Minibinder variants against a Streptomyces allene oxide cyclase barrel-like domain-containing protein

The target is an allene oxide cyclase barrel-like domain-containing protein from Streptomyces, or possibly one domain of it.

Target sequence: MKETPVTPTRVTPRPPATFTLTGTFELTDGVVGDDAGGCKGGDGYDDIFEGTAVTVYDAAGTVVATGYLGDSTREGGTCRFSVSVGGVPTGRGFYKVEVSHRGTVQLTEAQARAGLFGASLG

Starting binder: QPLHAINSAEQYAEGGKRLIARLVRENGREEAMALAREYISDFKQLPPELISDEARAAFIKVLEDWLEAQ

The two are predicted to dock like this:
Amino acid sequence: MKETPVTPTRVTPRPPATFTLTGTFELTDGVVGDDAGGCKGGDGYDDIFEGTAVTVYDAAGTVVATGYLGDSTREGGTCRFSVSVGGVPTGRGFYKVEVSHRGTVQLTEAQARAGLFGASLG
Amino acid sequence: QPLHAINSAEQYAEGGKRLIARLVRENGREEAMALAREYISDFKQLPPELISDEARAAFIKVLEDWLEAQ
């Protein structure tokens, strides 16, 4: 026997304890090039760059995960950053995501688990 | 201008396709179909403050088209 049958697991599987929140963040004003072929914020937005903190809060306002803005791509006047924050606990219903100190964007758990975080500043 | 959500129909359609691929990879086809139906239900109930009509429709259509094709 070289292969076991593939069986769908449908017997009340436990939900995963954590998931990775993914999406994009874009800066639409004050965009300048960085020295590495990407982009960042200029004057007035100098807190926005690859490595800027991303904080995930649950509905109660508790920090439940942290990460950083990832790779950036400049498209016209927009600088778009990838976002990937691991270790976000399931079961919180809603999350709020903060980039730098710029306020939060709210997601339902369904949106967050679907990889649909998207935010704009500028 | 303050931080605000971006929810385009194109982003949500693409997100729906990525979600399907992940659900199938992680759970197999039958469970992915059940999970997709749950996502459709959840997205139909999202308040309009959190998703535009166009993004909602685009996401749901991607999942419904995939379910119909199974």
């Amino acid at each position: 026997m070289k292969e076991t049958p593939v069986t769908p697991t449908r017997v009340t599987p436990r939900p995963p304890a954590t998931f990775t929140l993914t999406g994009t963040f874009e800066l639409t004003d004050g965009v300048v090039g960085d020295d590495a072929g990407g982009c960042k914020g200029g004057d007035g937005y100098d807190d926005i760059f690859e490595g800027t903190a991303v904080t995930v809060y649950d509905a109660a306002g508790t920090v439940v995960a942290t990460g950083y803005l990832g790779d950036s791509t400049r498209e016209g006047g927009t600088c778009r950053f990838s976002v990937s924050v691991g270790g976000v606990p399931t079961g919180r219903g809603f999350y709020k995501v903060e980039v730098s100190h710029r306020g939060t964007v709210q997601l339902t758990e369904a949106q967050a688990r679907a990889g649909l975080f998207g935010a704009s500043l500028g | 201008q303050p931080l605000h959500a971006i929810n385009s129909a194109e982003q949500y359609a693409e997100g729906g396709k990525r979600l399907i691929a992940r659900l199938v990879r992680e759970n197999g086809r039958e469970e992915a179909m059940a999970l997709a139906r749950e996502y459709i239900s959840d997205f139909k109930q999202l308040p309009p403050e959190l998703i535009s009509d166009e993004a909602r429709a685009a996401f749901i259509k991607v999942l419904e088209d995939w379910l119909e094709a199974q």

Nothing here is measured at the bench: all structures and all effects on binding are a model's predictions.

1. The first mutant makes L19I and L46F in the starting binder. L19, in helix 1, rests on target A114, and the loop residue L46 lies against target T108 and Q111. The mutant scores far below the start. I19 keeps its contact, F46 trades target Q111 for A110, and binder R18 gains a hydrogen bond to the backbone of target G115. The ring may fit poorly beside Q111, or β-branched isoleucine may suit the helix less well.

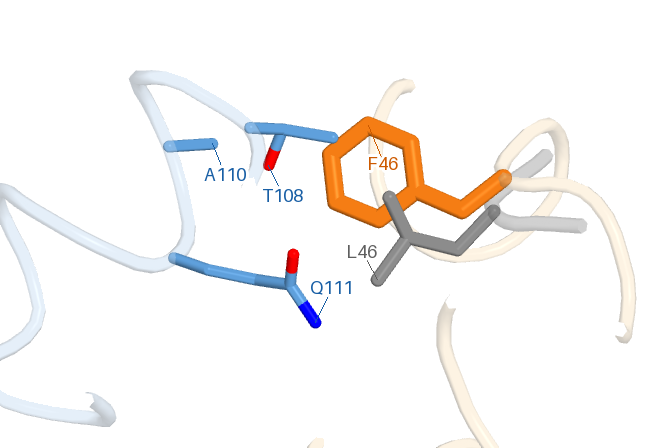
L46F beside target T108, A110 and Q111, with the old side chain gray, the new one orange and target residues blue. Each close-up shows one of several predicted models, with close polar atoms joined by dashes; the discussion ignores those that don't recur across predictions.

2. L3V and Q45N are also made in the starting binder. L3, in the N-terminal loop, touches target F25, R102 through V105, and A119; Q45, in helix 2, has no lasting contact. The modelled interaction gets stronger, and this mutant becomes the current lead. V3 sits on just G103 and V105 of the target, and N45 stays free. The smaller footprint does not explain the gain, and neither edit can be credited alone.

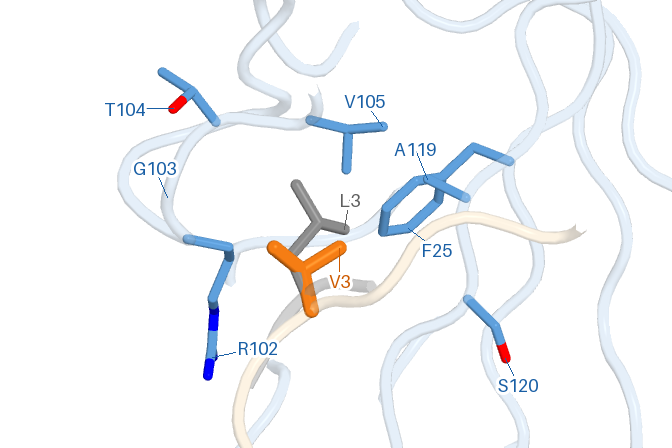
L3V with target F25, R102 through V105, A119 and S120.

3. P2A and I6F both alter the N-terminal loop. P2 grazes target S120 and L121, while I6 lies on target E26 and G118 through S120, with a main-chain hydrogen bond to G118. The pair underperforms the current lead in silico. A2 behaves like proline, and F6 keeps the old contacts and adds target T24, but binder L50 leaves target F94. Possibly the ring nudges the binder, or losing proline loosens the loop.

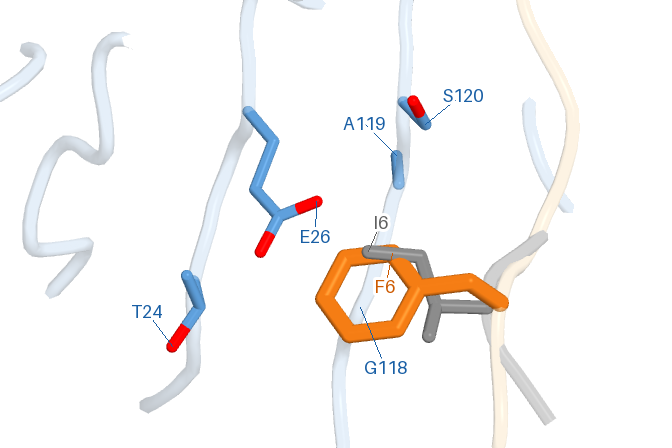
I6F among target T24, E26 and G118 through S120.

4. I6M and F59M replace the isoleucine on the target's G118 to S120 strand and a helix 3 ring that meets target L116. The modelled interaction gets much weaker. Both methionines retain the old partners, although binder H4 stops packing against target S120. The contacts explain little of so large a loss; flexible chains may cost more to hold in place than the stiffer ones they replace.

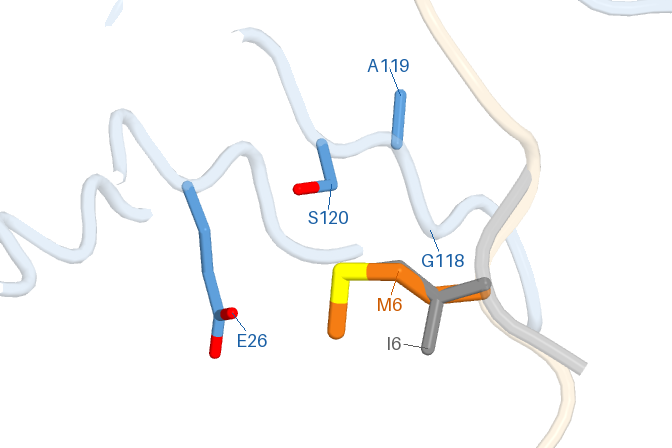
I6M against target E26, G118, A119 and S120.

5. H4V comes with R22I. Loop residue H4 leans on target S120 and pairs backbones with it, and R22, in helix 1, hydrogen-bonds to the backbone of target R113. This mutant scores far below the current lead. V4 preserves both interactions with S120, but I22 makes no stable contact and binder L50 leaves target F94. Losing arginine's hydrogen bond is a plausible cause, though the edits are not separated.

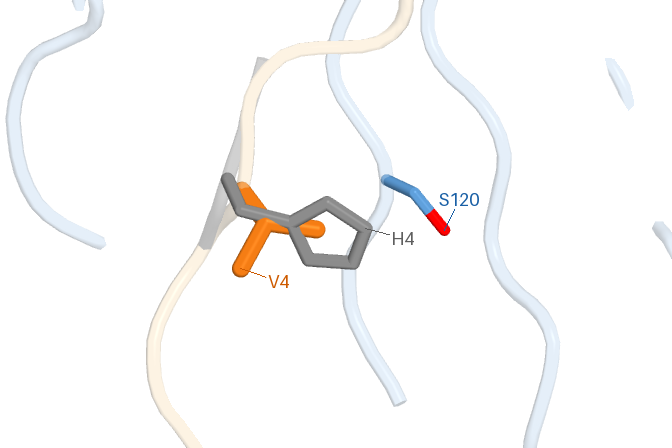
H4V next to target S120.

6. L50E and F59R introduce charges. Loop residue L50 touches target F94 and makes a backbone hydrogen bond to target Q111, while F59 rests on target L116. In silico, the mutant underperforms by a wide margin. The model cannot place the binder reliably, so no new contacts can be read. Charged groups probably suit these nonpolar partners badly, and R59 may also disturb the binder's fold.

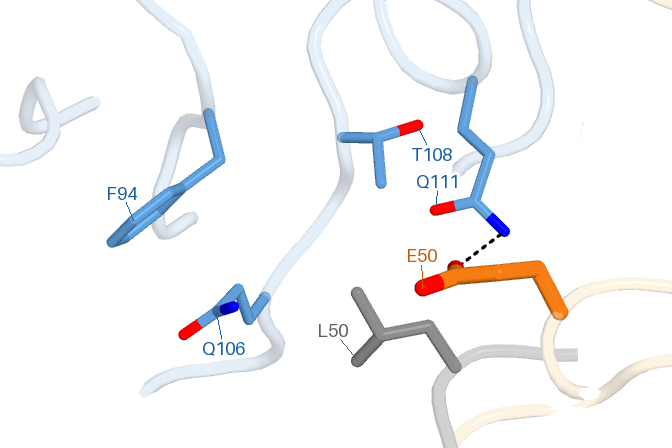
L50E with target F94, Q106, T108 and Q111.

7. Q1V and L46I change the terminal residue, which touches target G122, and the leucine on target T108 and Q111. The mutant scores above the current lead and replaces it, so both edits carry forward. V1 only brushes target L121 and G122, and I46 keeps leucine's partners. Isoleucine's shape may fit that spot better, but the contacts do not show which edit helps.

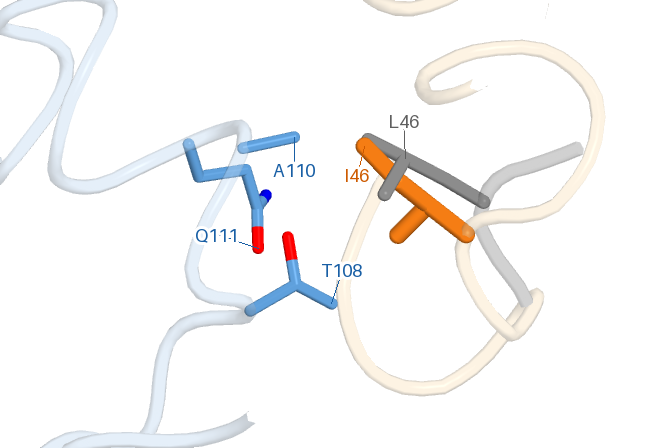
L46I beside target T108, A110 and Q111.

8. H4S and F43L shrink two side chains. H4 lies on target S120, and F43, in helix 2, spans target A110, Q111, A114 and L116. The modelled interaction becomes far weaker. S4 keeps only the backbone bond, and L43 merely skims target T108 and Q111. Binder Y39, D42 and L50 lose packing contacts, while binder Y12, R18 and L19 gain interactions. This rearrangement suggests that the F43 ring helps seat its neighbours.

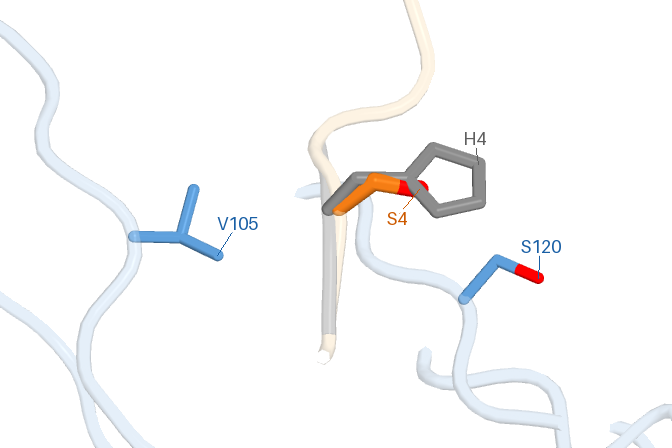
H4S near target V105 and S120.

9. V3L restores leucine where valine touches target G103 and V105, and E68A changes a helix 3 residue with no regular target partner. The mutant scores level with the current lead, which is kept. L3 adds target L121, and binder V1 gains a main-chain hydrogen bond with target G122. Extra contacts at this end evidently need not improve predicted binding.

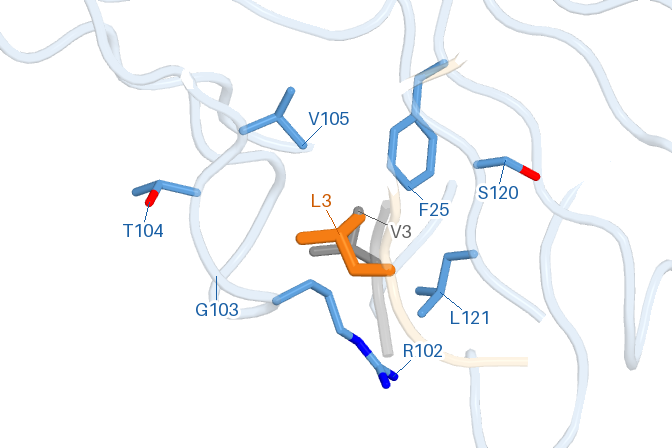
V3L with target F25, R102 through V105, S120 and L121.

10. V1Y and Q11W put aromatic rings at two lightly engaged positions: V1 grazes target L121 and G122, and Q11, in helix 1, grazes target L116 through G118. The modelled interaction is about unchanged, and neither edit is kept. Y1 rests on G122, and W11 on L116 and G118. Binder Y39 gains packing and a hydrogen bond with target R113, while binder I6 loses target S120. Gains and losses may cancel.

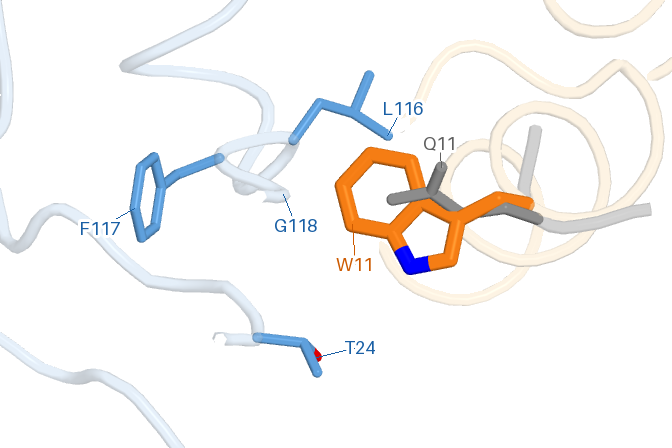
Q11W beside target T24, L116, F117 and G118.

11. Q11K and I46A alter that same glutamine near target L116 through G118 and the isoleucine on target T108 and Q111. In silico the mutant roughly matches the current lead, which stays. K11 forms a salt bridge with target E26 but sits close to the like charge of target R80. A46 hardly reaches T108, while binder P47 picks up target F94. The new interactions may offset the repulsion and lost packing.

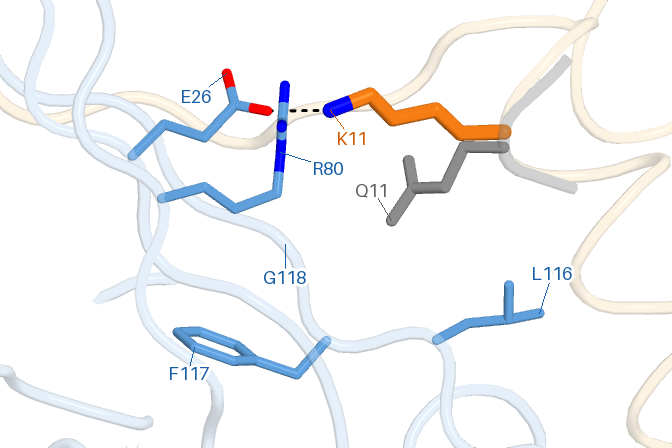
Q11K with target E26, R80 and L116 through G118.

12. Y12L is paired with I46E. Y12, in helix 1, hydrogen-bonds to target Q111 and lies on target L116; I46 touches target T108 and Q111. The result scores below the current lead. L12 scarcely reaches L116, and E46 rests on T108 and hydrogen-bonds to it. Binder Y39 engages target R113, but binder D42 leaves target A110. Both edited positions give up Q111, a likely reason for the decline.

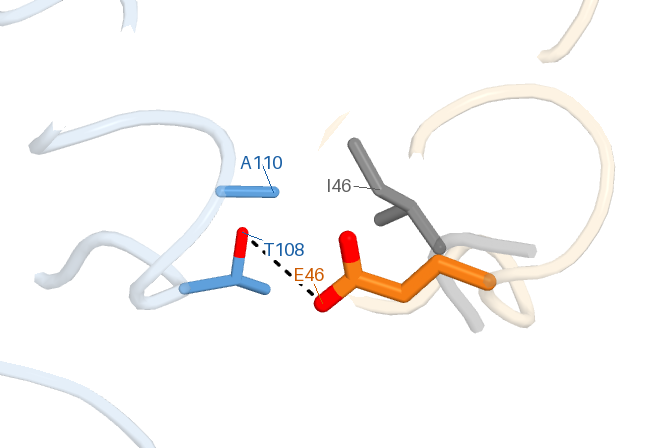
I46E near target T108 and A110, with the old binder laid onto the new pose.

13. Y12I and I46Y revisit the same two residues, which share target Q111 and touch target L116 and T108 respectively. This mutant falls far below the current lead in silico. No trustworthy pose emerges, so any explanation is tentative. Isoleucine cannot supply tyrosine's side-chain hydrogen bond, and a ring at binder position 46 again accompanies a large loss, as in mutant 1.

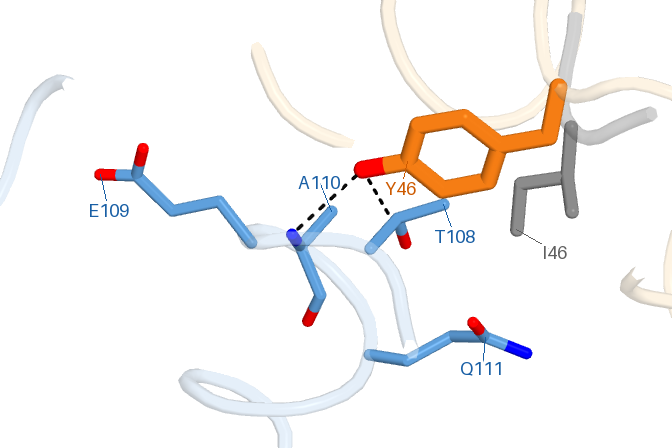
I46Y with target T108, E109, A110 and Q111.

14. V3S and Y12W replace the valine on target G103 and V105 and the tyrosine that holds target Q111 and L116. The modelled interaction weakens sharply. S3 exchanges its packing for a main-chain hydrogen bond with target R102. W12 touches both of tyrosine's partners but lacks the bond to Q111, and binder Y39 gains one to the backbone of target R113. The lost nonpolar contact, the lost hydroxyl or both could be responsible.

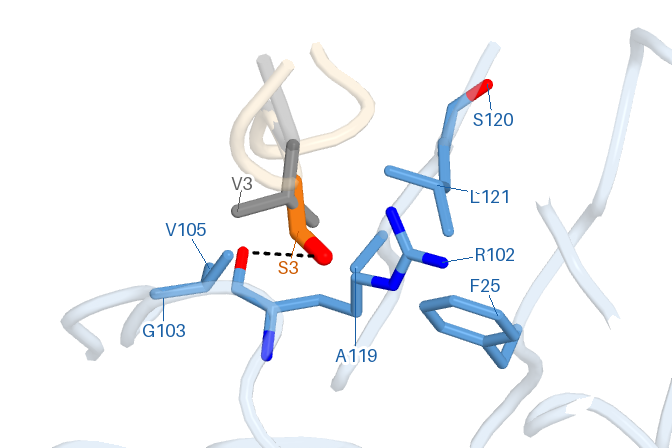
V3S among target residues including F25, R102, G103 and V105.

15. H4P and F43N change the histidine paired with target S120 and the ring covering target A110, Q111, A114 and L116. The mutant scores far below the current lead. The binder shifts: P4 meets target V105 instead of S120, N43 holds no lasting contact, and binder V3 and I6 lose packing. Proline has no backbone NH to donate and asparagine is small and polar, so two anchors probably fail together.

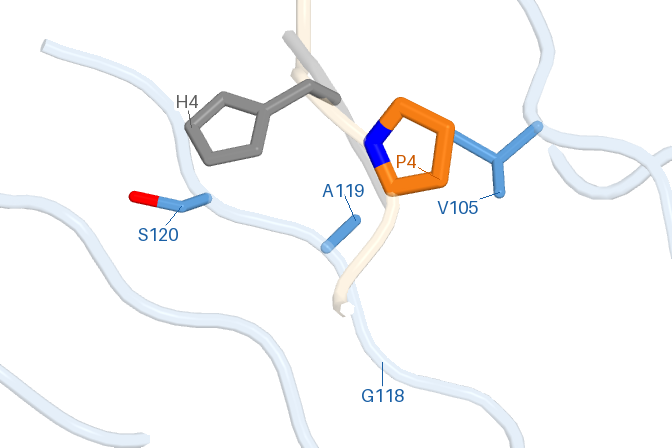
H4P with target V105 and G118 through S120.

16. I6Y and F43Y place tyrosines where I6 lies on target E26 and G118 through S120, and where F43 covers target A110, Q111, A114 and L116. The combination underperforms in silico. Y6 adds target T24 and a hydrogen bond to E26 but loses S120, and Y43 loses L116. Binder Y39 bonds to the backbone of target R113. The new polar interactions apparently do not repay the altered packing.

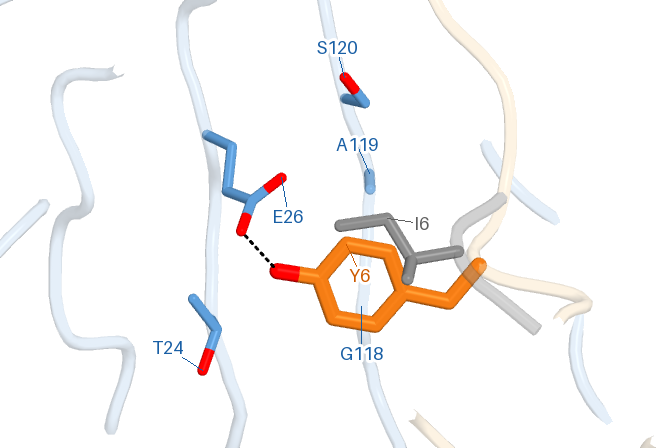
I6Y beside target T24, E26 and G118 through S120.

17. V1T changes the valine skimming target L121 and G122, and Y39F removes the hydroxyl from a helix 2 ring on target A114. Predicted binding holds about steady, and the current lead remains. T1 touches G122, while F39 rests on target R113 and A114. The hydroxyl seems dispensable in this background, where it makes no steady bond to the target.

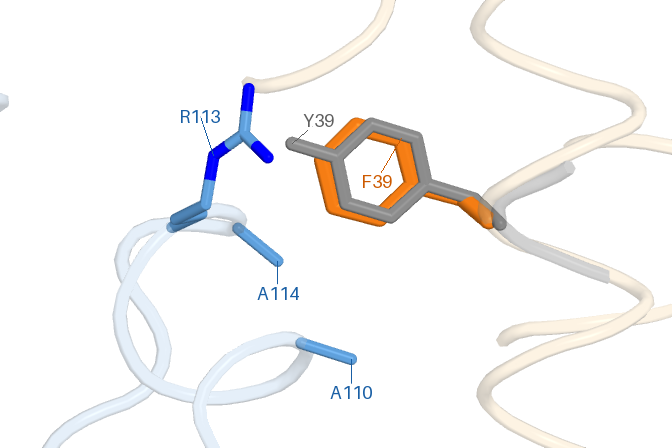
Y39F near target A110, R113 and A114.

18. V3L and A5M enlarge two loop residues. V3 sits on target G103 and V105, and A5 lightly brushes target V105, G118 and A119. The mutant scores on a par with the current lead and is not adopted. M5 settles on V105, L3 adds target L121, and binder V1 again pairs backbones with target G122. As in mutant 9, more bulk here brings no predicted benefit.

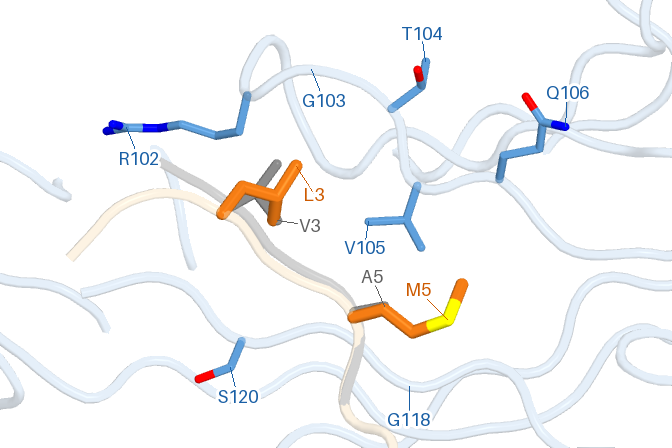
V3L and A5M with target R102 through Q106, G118 and S120.

19. V1Q and Q11F replace residues in glancing contact, V1 with target L121 and G122 and Q11 with target L116 through G118. The mutant outperforms the current lead in silico and takes its place. Q1 only skims target Y45, R102 and L121, whereas F11 lies across L116, F117 and G118. Binder Y39 gains packing and a hydrogen bond with target R113, and binder I6 loses target S120. Those side effects also occur with W11, so phenylalanine's fit, including F117, is a plausible reason, although the edit is never tested alone.

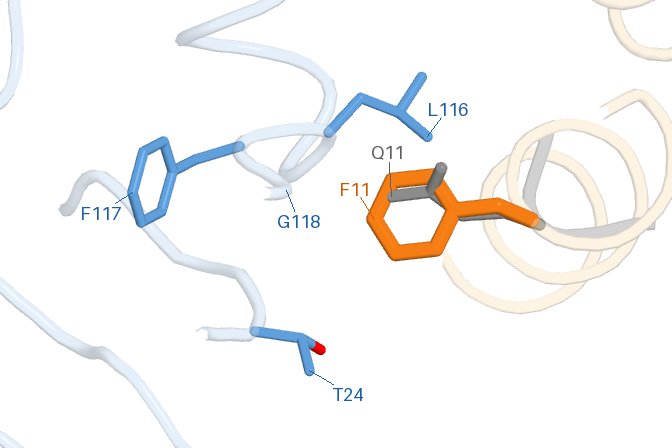
Q11F beside target T24, L116, F117 and G118.

Mutant 19 is the best design overall. It scores far above the start, and its interface is predicted with confidence. It carries L3V, Q11F, Q45N and L46I, with position 1 back at glutamine.

Final binder: QPVHAINSAEFYAEGGKRLIARLVRENGREEAMALAREYISDFKNIPPELISDEARAAFIKVLEDWLEAQ

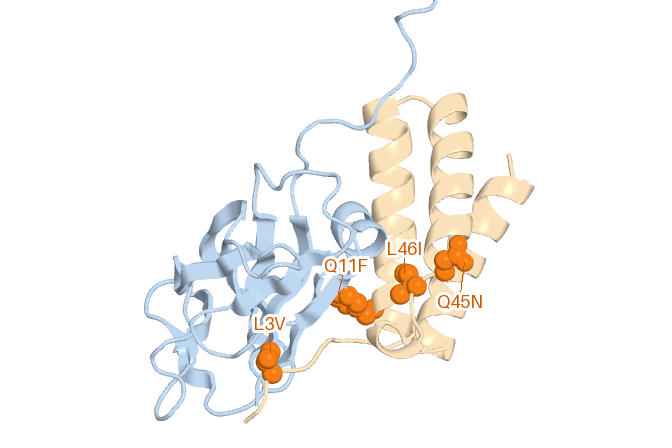
The final complex, with the target pale blue, the binder pale orange and side chains that differ from the start as orange spheres.

The predictions favor a binder that holds two neighbouring parts of this target. Along the target strand, binder H4 and I6 make backbone hydrogen bonds with S120 and G118, while binder V3 covers target G103 and V105. Position 3 suits a nonpolar side chain, either valine or leucine. Histidine at 4 and isoleucine at 6 are the safest choices, since every mutant replacing either scores lower.

Around the short target helix and L116, the predictions favor well-fitted rings supported by hydrogen bonds. Binder F43 spans the patch, F11 and F59 meet target L116, and Y12 both touches L116 and bonds to target Q111. Binder R22 bonds to the backbone of target R113, with L19 and an aromatic residue at 39 resting on target A114. Medium aliphatic side chains, binder I46 and L50, suit the edge formed by target T108, Q111 and F94. Binder position 1 tolerates varied chemistry.

The predictions disfavor mutants with rings at binder positions 6 or 46, smaller residues at 43, replacements for Y12 or R22, serine at 3, proline at 4, or charges at 50 and 59. Because all edits come in pairs, each warning is an inference. Overall, the model favors close nonpolar fit with the existing hydrogen bonds preserved, and extra contacts alone are a poor guide to predicted binding.